Q: The target is a DUF433 domain-containing protein: MTVQALKKERTSHPYIVKNKDVCDGSPTIEGTRTRVIDIAIEYEVLGRSPDEIIGSHPHVSLYQIHDALSFYYENRDELDQKIKQDREFITILKGKFPSKMV

The starting design is an antibody Fv: VH: EVQLVESGGGLVKPGGSLRLSCAASGFTFSSDNMHWVRQTPEKRLEWVATILLNGKRKYFPDSVKGRFTISRDNAKNSLYLQMNSLRAEDTAVYYCARYYVEAPEYLLLSTGVWGQGTTVTVSS VL: DIVMTQTPLSLSVTPGQPASISCKSSQRVPNFLGLDFLNWYLQKPGQSPQLLIYYASNRASGVPDRFSGSGSGTDFTLKISRVEAEDVGVYYCMQKQKNKWTFGGGTKVEIK

A model of the two together, with the target as the first chain:
Amino acid sequence: MTVQALKKERTSHPYIVKNKDVCDGSPTIEGTRTRVIDIAIEYEVLGRSPDEIIGSHPHVSLYQIHDALSFYYENRDELDQKIKQDREFITILKGKFPSKMV
Amino acid sequence: EVQLVESGGGLVKPGGSLRLSCAASGFTFSSDNMHWVRQTPEKRLEWVATILLNGKRKYFPDSVKGRFTISRDNAKNSLYLQMNSLRAEDTAVYYCARYYVEAPEYLLLSTGVWGQGTTVTVSS
Amino acid sequence: DIVMTQTPLSLSVTPGQPASISCKSSQRVPNFLGLDFLNWYLQKPGQSPQLLIYYASNRASGVPDRFSGSGSGTDFTLKISRVEAEDVGVYYCMQKQKNKWTFGGGTKVEIK
Repeated sequence: MTVQALKKERTSHPYIVKNKDVCDGSPTIEGTRTRVIDIAIEYEVLGRSPDEIIGSHPHVSLYQIHDALSFYYENRDELDQKIKQDREFITILKGKFPSKMV
Repeated sequence: EVQLVESGGGLVKPGGSLRLSCAASGFTFSSDNMHWVRQTPEKRLEWVATILLNGKRKYFPDSVKGRFTISRDNAKNSLYLQMNSLRAEDTAVYYCARYYVEAPEYLLLSTGVWGQGTTVTVSS
Repeated sequence: DIVMTQTPLSLSVTPGQPASISCKSSQRVPNFLGLDFLNWYLQKPGQSPQLLIYYASNRASGVPDRFSGSGSGTDFTLKISRVEAEDVGVYYCMQKQKNKWTFGGGTKVEIK
């Protein structure tokens, strides 16, 4: 067992990991800084297909994109809640300190 | 500063063709989906076309499908609308528009930049 | 096809008084993370449309707090707590369904 193995938390999805040193522990595609939620936003909000998502993520394969989407939908309640909380906090800061929010 | 500038509008007879252009600046054009929206003389807004970032996927409402083609040149930061078989009901001000999520982790939307528009008049 | 119905079609308001605009969708507006893809735009005279409200209730940058949006599902409302002269124009709601945009018919707001 290595120190590196203790830092990385594997998930039930073969290509999705959590690592405190990468994106503050947000679920990411292993070996990248591509977050699961980045993939979900491109797919759901921007309406991009998996093949277009790959075009903007040069270190990611199609099966990793599908694994990320699968992980998102399986964990949707948790991920949605965290994003809503983070978004509410940013909105409060924009209201109080508008010059600090672009 | 994000800017979108349309051009190529004019007067054209029914059945004619016209090509609109949109010059984009102030953002990474190749990373964004782009859209055309038109405003009729009655002040109704109608979505006309969408093209995804790599130019491979394109979407149209039934009212223009088969007559209009959308394209992009990412090297020139330019968006195009080719309009064929024009009809009187295609008379409108045509805007190019950008749909963008500014801070994806917080879903902060930034779709506040539309061009100034270019006028297309289809009349005998 | 999706139909977006705005009421009223026009509205004359005494300065300083509130205004309310309704937007009704024939089908449930799509959402992501519980945020409905419903925007409000204001087109001031002689200008192109500009974003006012996104995700039903969030003010775009620089929009005064007298503007508020509410609603979910099929029924949405834009309120102006105190109408000012610069608020004159046509207001549009819009929903986004993947890569398709659908606009309401518009509500003209003018000063009485």

How does it sit on the target?

A: All structures and outcomes here are computed, not measured, so real binding may differ. Numbering is sequential along the target, heavy chain (HC) and light chain (LC).

CDR-H1 and CDR-H2 meet the target's G47 to S49 loop and the acidic helix residues D51 and E52. CDR-H3 and CDR-L1 cover a helical surface: HC Y106 lies against target D86, R87 and I90, and LC F32 against target A40, I41, E44, V45 and Y72. This design is the first template, meaning the best so far, on which each variant is built and against which it is judged.

Q: In what direction, if any, would HC L53->W move binding?

A: Sharply downward, by prediction. The leucine rests against target R48. The variant cannot be placed reliably, so its contacts are unknown, though the bulky indole may simply not fit. Leucine stays.

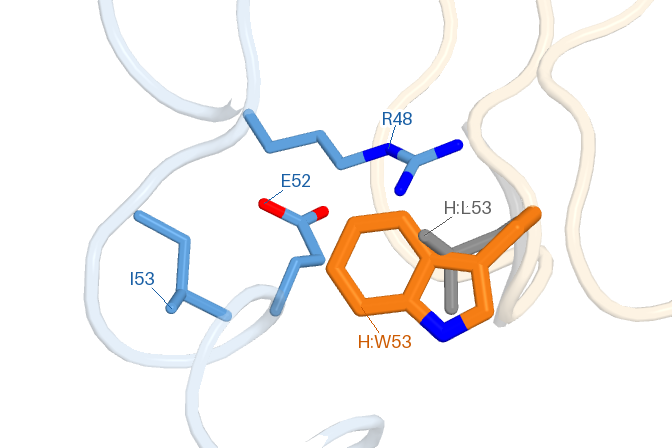
HC L53->W is overlaid on the template's pose, with the old side chain gray, the new one orange and target R48, E52 and I53 blue. These views use one predicted model apiece and draw its polar contacts as dashes; the text goes by what most predictions agree on, which may be fewer bonds.

Q: Does the antibody bind better with HC N54->S?

A: Yes, it is predicted to. The asparagine only leans on target E52, whereas serine also hydrogen bonds to it through both backbone and side chain. A small hydroxyl group probably lets the loop settle closely around the glutamate. Elsewhere, HC N33 gains a hydrogen bond to the target's G47 backbone, and HC E105 loses its salt bridge with target R35. This variant becomes the template.

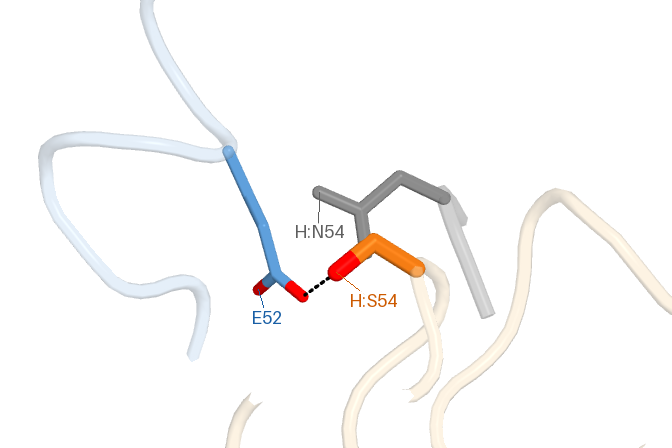
HC N54->S is shown beside target E52.

Q: Is the HC R57->Y variant a stronger binder than the template, or a weaker one?

A: A stronger one, as modelled. Arginine touches target S49 and forms a salt bridge with target D51. Tyrosine spreads across target S49, D51 and E52 and hydrogen bonds to that aspartate, while neighbouring HC K56 takes over the salt bridge. The loop thus seems to gain coverage without giving up charge pairing. The substitution is carried forward.

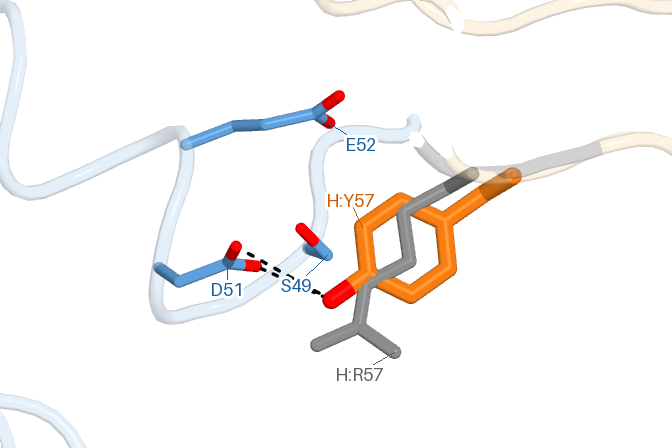
HC R57->Y is shown with target S49, D51 and E52.

Q: Which binds more strongly, HC Y106->G or the template?

A: The template is expected to. This CDR-H3 tyrosine hydrogen bonds to target R35 and lies against target R35, I83, D86 and R87. Glycine keeps no lasting contact. Losing the ring and its hydroxyl likely explains the drop, perhaps along with a floppier loop. Tyrosine stays.

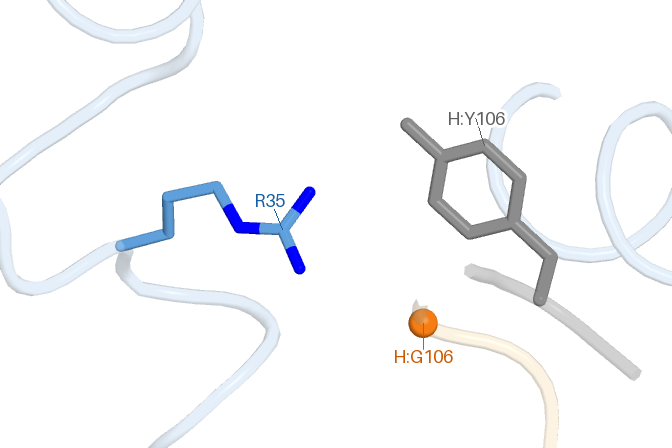
HC Y106->G is shown near target R35, with the template overlaid on the variant's pose.

Q: Which way, if any, would LC K96->Q move binding?

A: Predicted binding stays about level. The CDR-L3 lysine hydrogen bonds to the target's V45 backbone, while glutamine has no regular partner on the target. However, HC L108 now touches target V45, and LC K98 bonds to the target's Y43 backbone. Either these compensate or the original bond matters little. The template is unchanged.

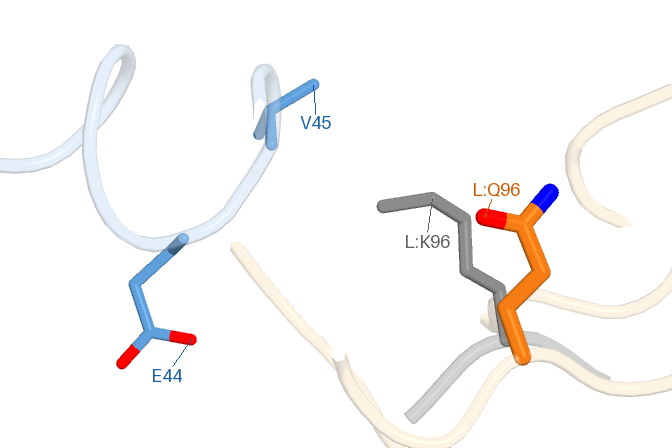
LC K96->Q is shown with target E44 and V45.

Q: Is binding better with HC L52->Q?

A: Yes, better in the prediction. Leucine sits against target G47, R48 and E52, a polar patch to which its side chain cannot hydrogen bond. Glutamine bonds to the target's G47 backbone, S49 and E52. Its amide, both donor and acceptor, appears to suit these surroundings. It joins HC S54 and Y57 in the template.

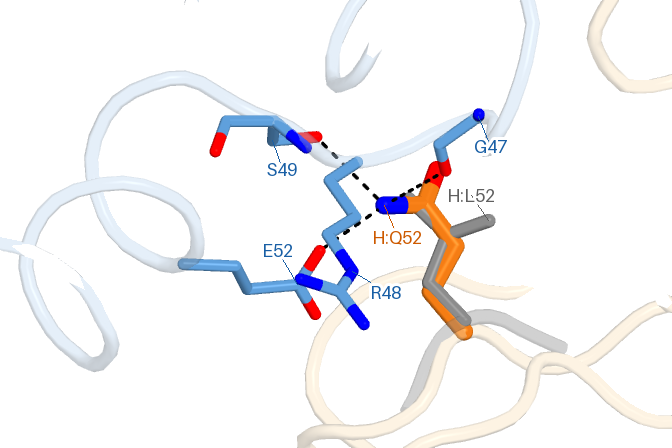
HC L52->Q is shown with target G47, R48, S49 and E52.

Q: Does HC Y57->P make a stronger binder or a weaker one?

A: A far weaker one, as computed. Proline touches only target E52, giving up the tyrosine's contact with target S49 and its hydrogen bond to target D51. Despite some new packing, HC Q52 loses its bonds to target S49 and E52, and HC N33 its bond to target G47. The surrounding network seems to depend on the tyrosine, which stays.

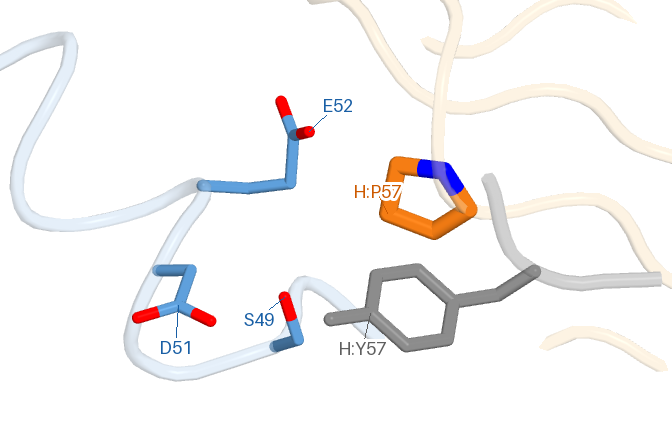
HC Y57->P is shown with target S49, D51 and E52.

Q: How does LC P30->F rank against the template?

A: They look equivalent in predicted binding. The CDR-L1 proline has no persistent target contact, while phenylalanine reaches target E44. Among other shifts, LC L33 gains a backbone hydrogen bond to target R87 as HC L107 loses one. A nonpolar ring against a glutamate may offer little, and the substitution is not kept.

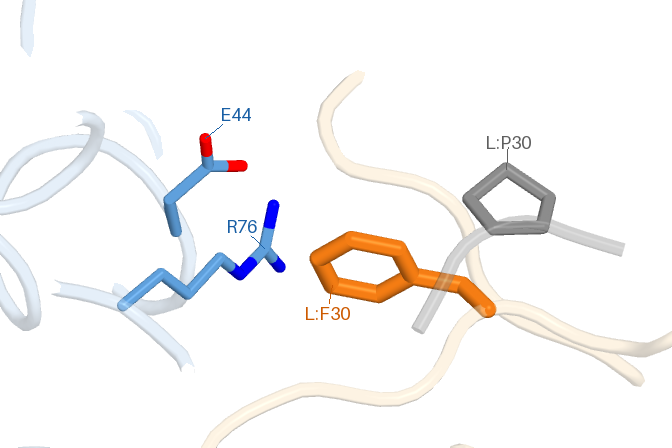
LC P30->F is shown with target E44 and R76.

Q: In what direction would LC N31->I move binding?

A: It is expected to stay put. Asparagine and isoleucine both hydrogen bond to target R76 through their backbone, which probably explains why trading a polar side chain for a hydrophobic one matters so little. The template keeps asparagine.

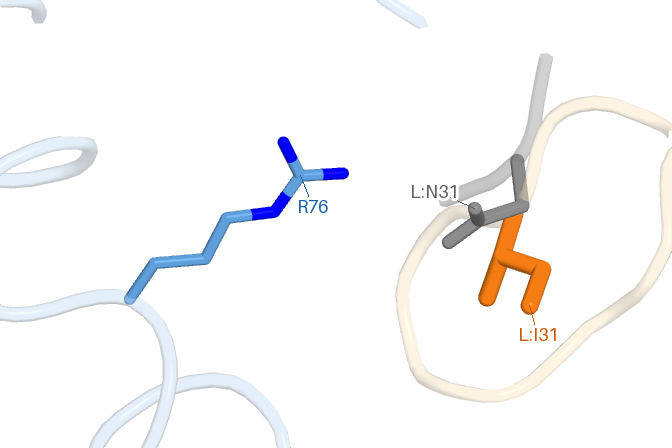
LC N31->I is shown beside target R76.

Q: Does the antibody bind better with HC Y57->F?

A: No, it is predicted to bind far worse. The ring still lies against target D51 and E52, but the hydrogen bond to the aspartate and the contact with target S49 are gone. HC Q52 again loses its bonds to target S49 and E52, and HC N33 its bond to target G47. Since only the hydroxyl is removed, that group appears to hold the wider arrangement in place. Tyrosine is retained.

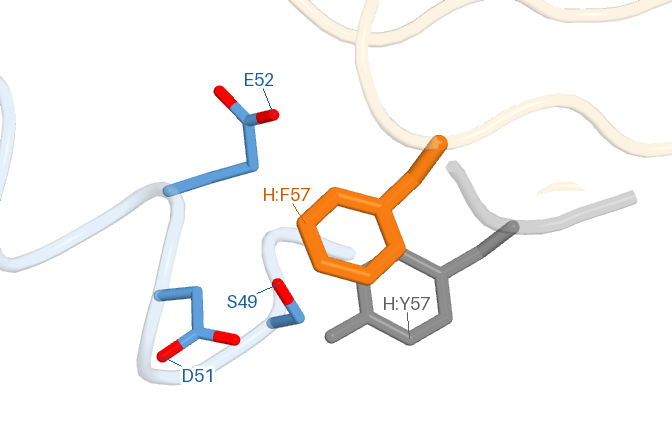
HC Y57->F is shown with target S49, D51 and E52.

Q: Is the LC F37->M variant stronger or weaker than the template?

A: Neither; modelled binding is about equal. Phenylalanine only grazes target E44 and V45, and methionine just brushes the valine. The antibody shifts, with LC L33 picking up target A40 and I41 while other contacts lapse, including HC V101 with target V45. These exchanges may roughly cancel. The template stands.

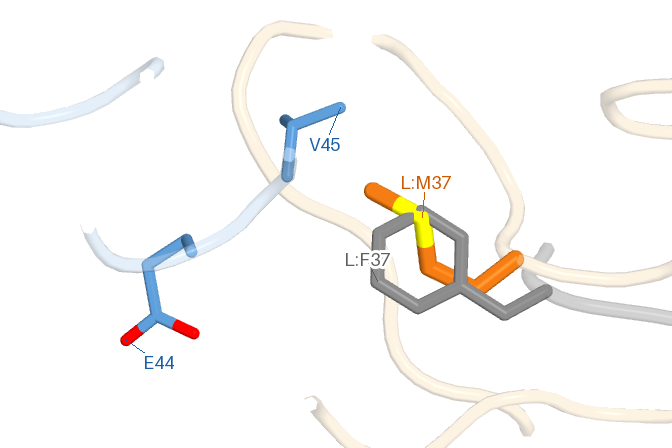
LC F37->M is shown with target E44 and V45.

Q: Between HC S54->R and the template, which binds more strongly?

A: The template, by a wide predicted margin. Arginine keeps the backbone hydrogen bond and packing with target E52 and adds a bond to the target's D51 backbone. But the serine's side-chain bond to target E52 disappears, as does the one from HC Q52. HC N33 and LC N31 also lose bonds. Although positive charge might seem apt for an acidic patch, the long side chain apparently disturbs the close fit. Serine stays.

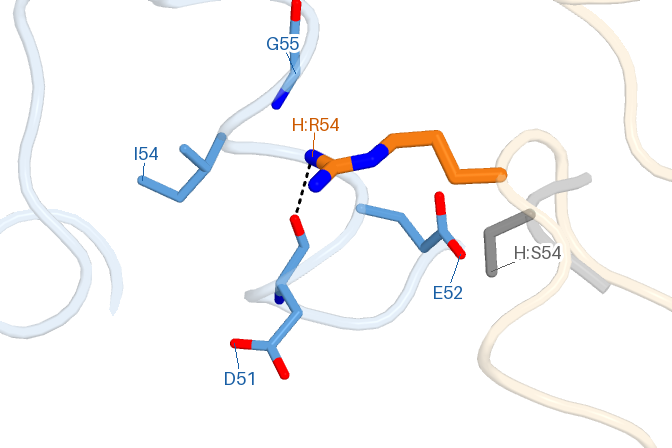
HC S54->R is shown with target D51, E52, I54 and G55.

Q: Would HC S31->T move binding up or down?

A: Neither way, in the prediction. This CDR-H1 position hydrogen bonds to target R48 through its backbone before and after, so the extra methyl group seems tolerated without contributing. The template remains as it is.

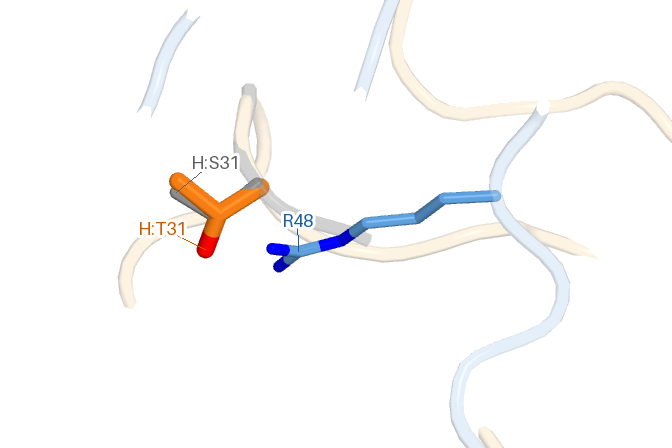
HC S31->T is shown beside target R48.

Q: Is binding better with HC Y57->Q?

A: No, computed binding is far worse. Glutamine touches target E52 but loses the tyrosine's contacts with target S49 and D51. The bonds from HC Q52 to target E52 and from HC N33 to target G47 also go. Polarity alone seems insufficient, presumably because it takes the rigid ring to deliver a donor to the aspartate. The template keeps tyrosine.

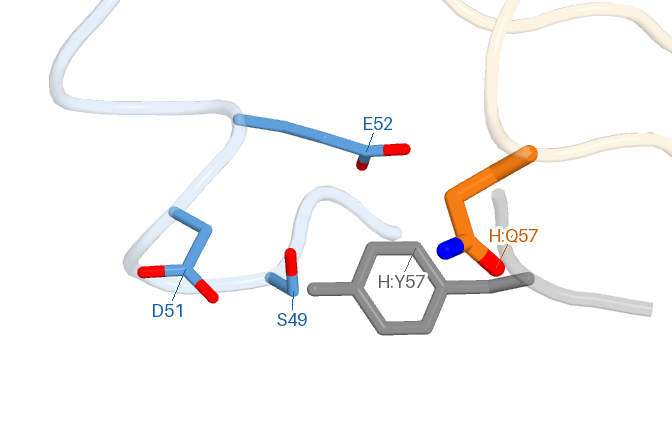
HC Y57->Q is shown with target S49, D51 and E52.

Q: Does HC S54->G give a stronger binder or a weaker one?

A: A much weaker one, by prediction. Serine holds target E52 through backbone and hydroxyl, whereas glycine makes no consistent contact, and HC Q52 loses its bond to that glutamate too. Smallness is evidently not enough. Together with the arginine variant, this points to the hydroxyl as important, and serine is retained.

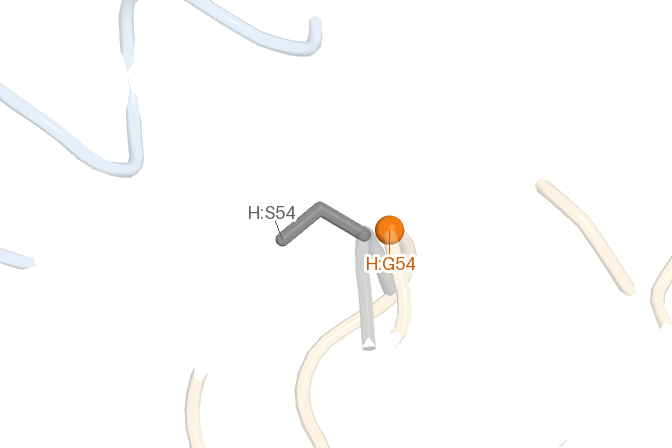
HC S54->G is shown with the template overlaid on the variant's pose.

Q: Which design is best overall?

A: The one carrying HC L52->Q, N54->S and R57->Y, all in CDR-H2. It is predicted to bind far better than the starting design, and its interface is modelled with confidence.

Its sequence is: VH: EVQLVESGGGLVKPGGSLRLSCAASGFTFSSDNMHWVRQTPEKRLEWVATIQLSGKYKYFPDSVKGRFTISRDNAKNSLYLQMNSLRAEDTAVYYCARYYVEAPEYLLLSTGVWGQGTTVTVSS VL: DIVMTQTPLSLSVTPGQPASISCKSSQRVPNFLGLDFLNWYLQKPGQSPQLLIYYASNRASGVPDRFSGSGSGTDFTLKISRVEAEDVGVYYCMQKQKNKWTFGGGTKVEIK

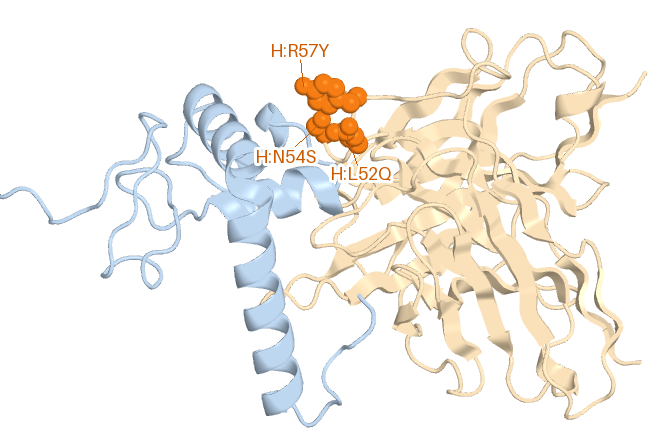
The whole final complex shows the target in pale blue and the antibody in pale orange, with side chains that differ from the start as orange spheres.

Q: What does this target want from a binder?

A: The predictions favor precise hydrogen bonding to the target's G47 to E52 stretch. That means an amide at HC 52 linking target G47, S49 and E52, a small hydroxyl side chain at HC 54 for target E52, and tyrosine at HC 57 for target D51, with HC K56 supplying the salt bridge. On the helical surface, they favor keeping the large aromatic HC Y106. LC F32 also covers much of that surface, though no variant tests it.

The substitutions at HC 31 and LC 30, 31, 37 and 96, where contacts are slight or involve a backbone, bring no predicted gain. The predictions argue against tryptophan at HC 53, glycine at HC 106, and losing the hydroxyl at HC 54 or 57, even through a change as modest as tyrosine to phenylalanine.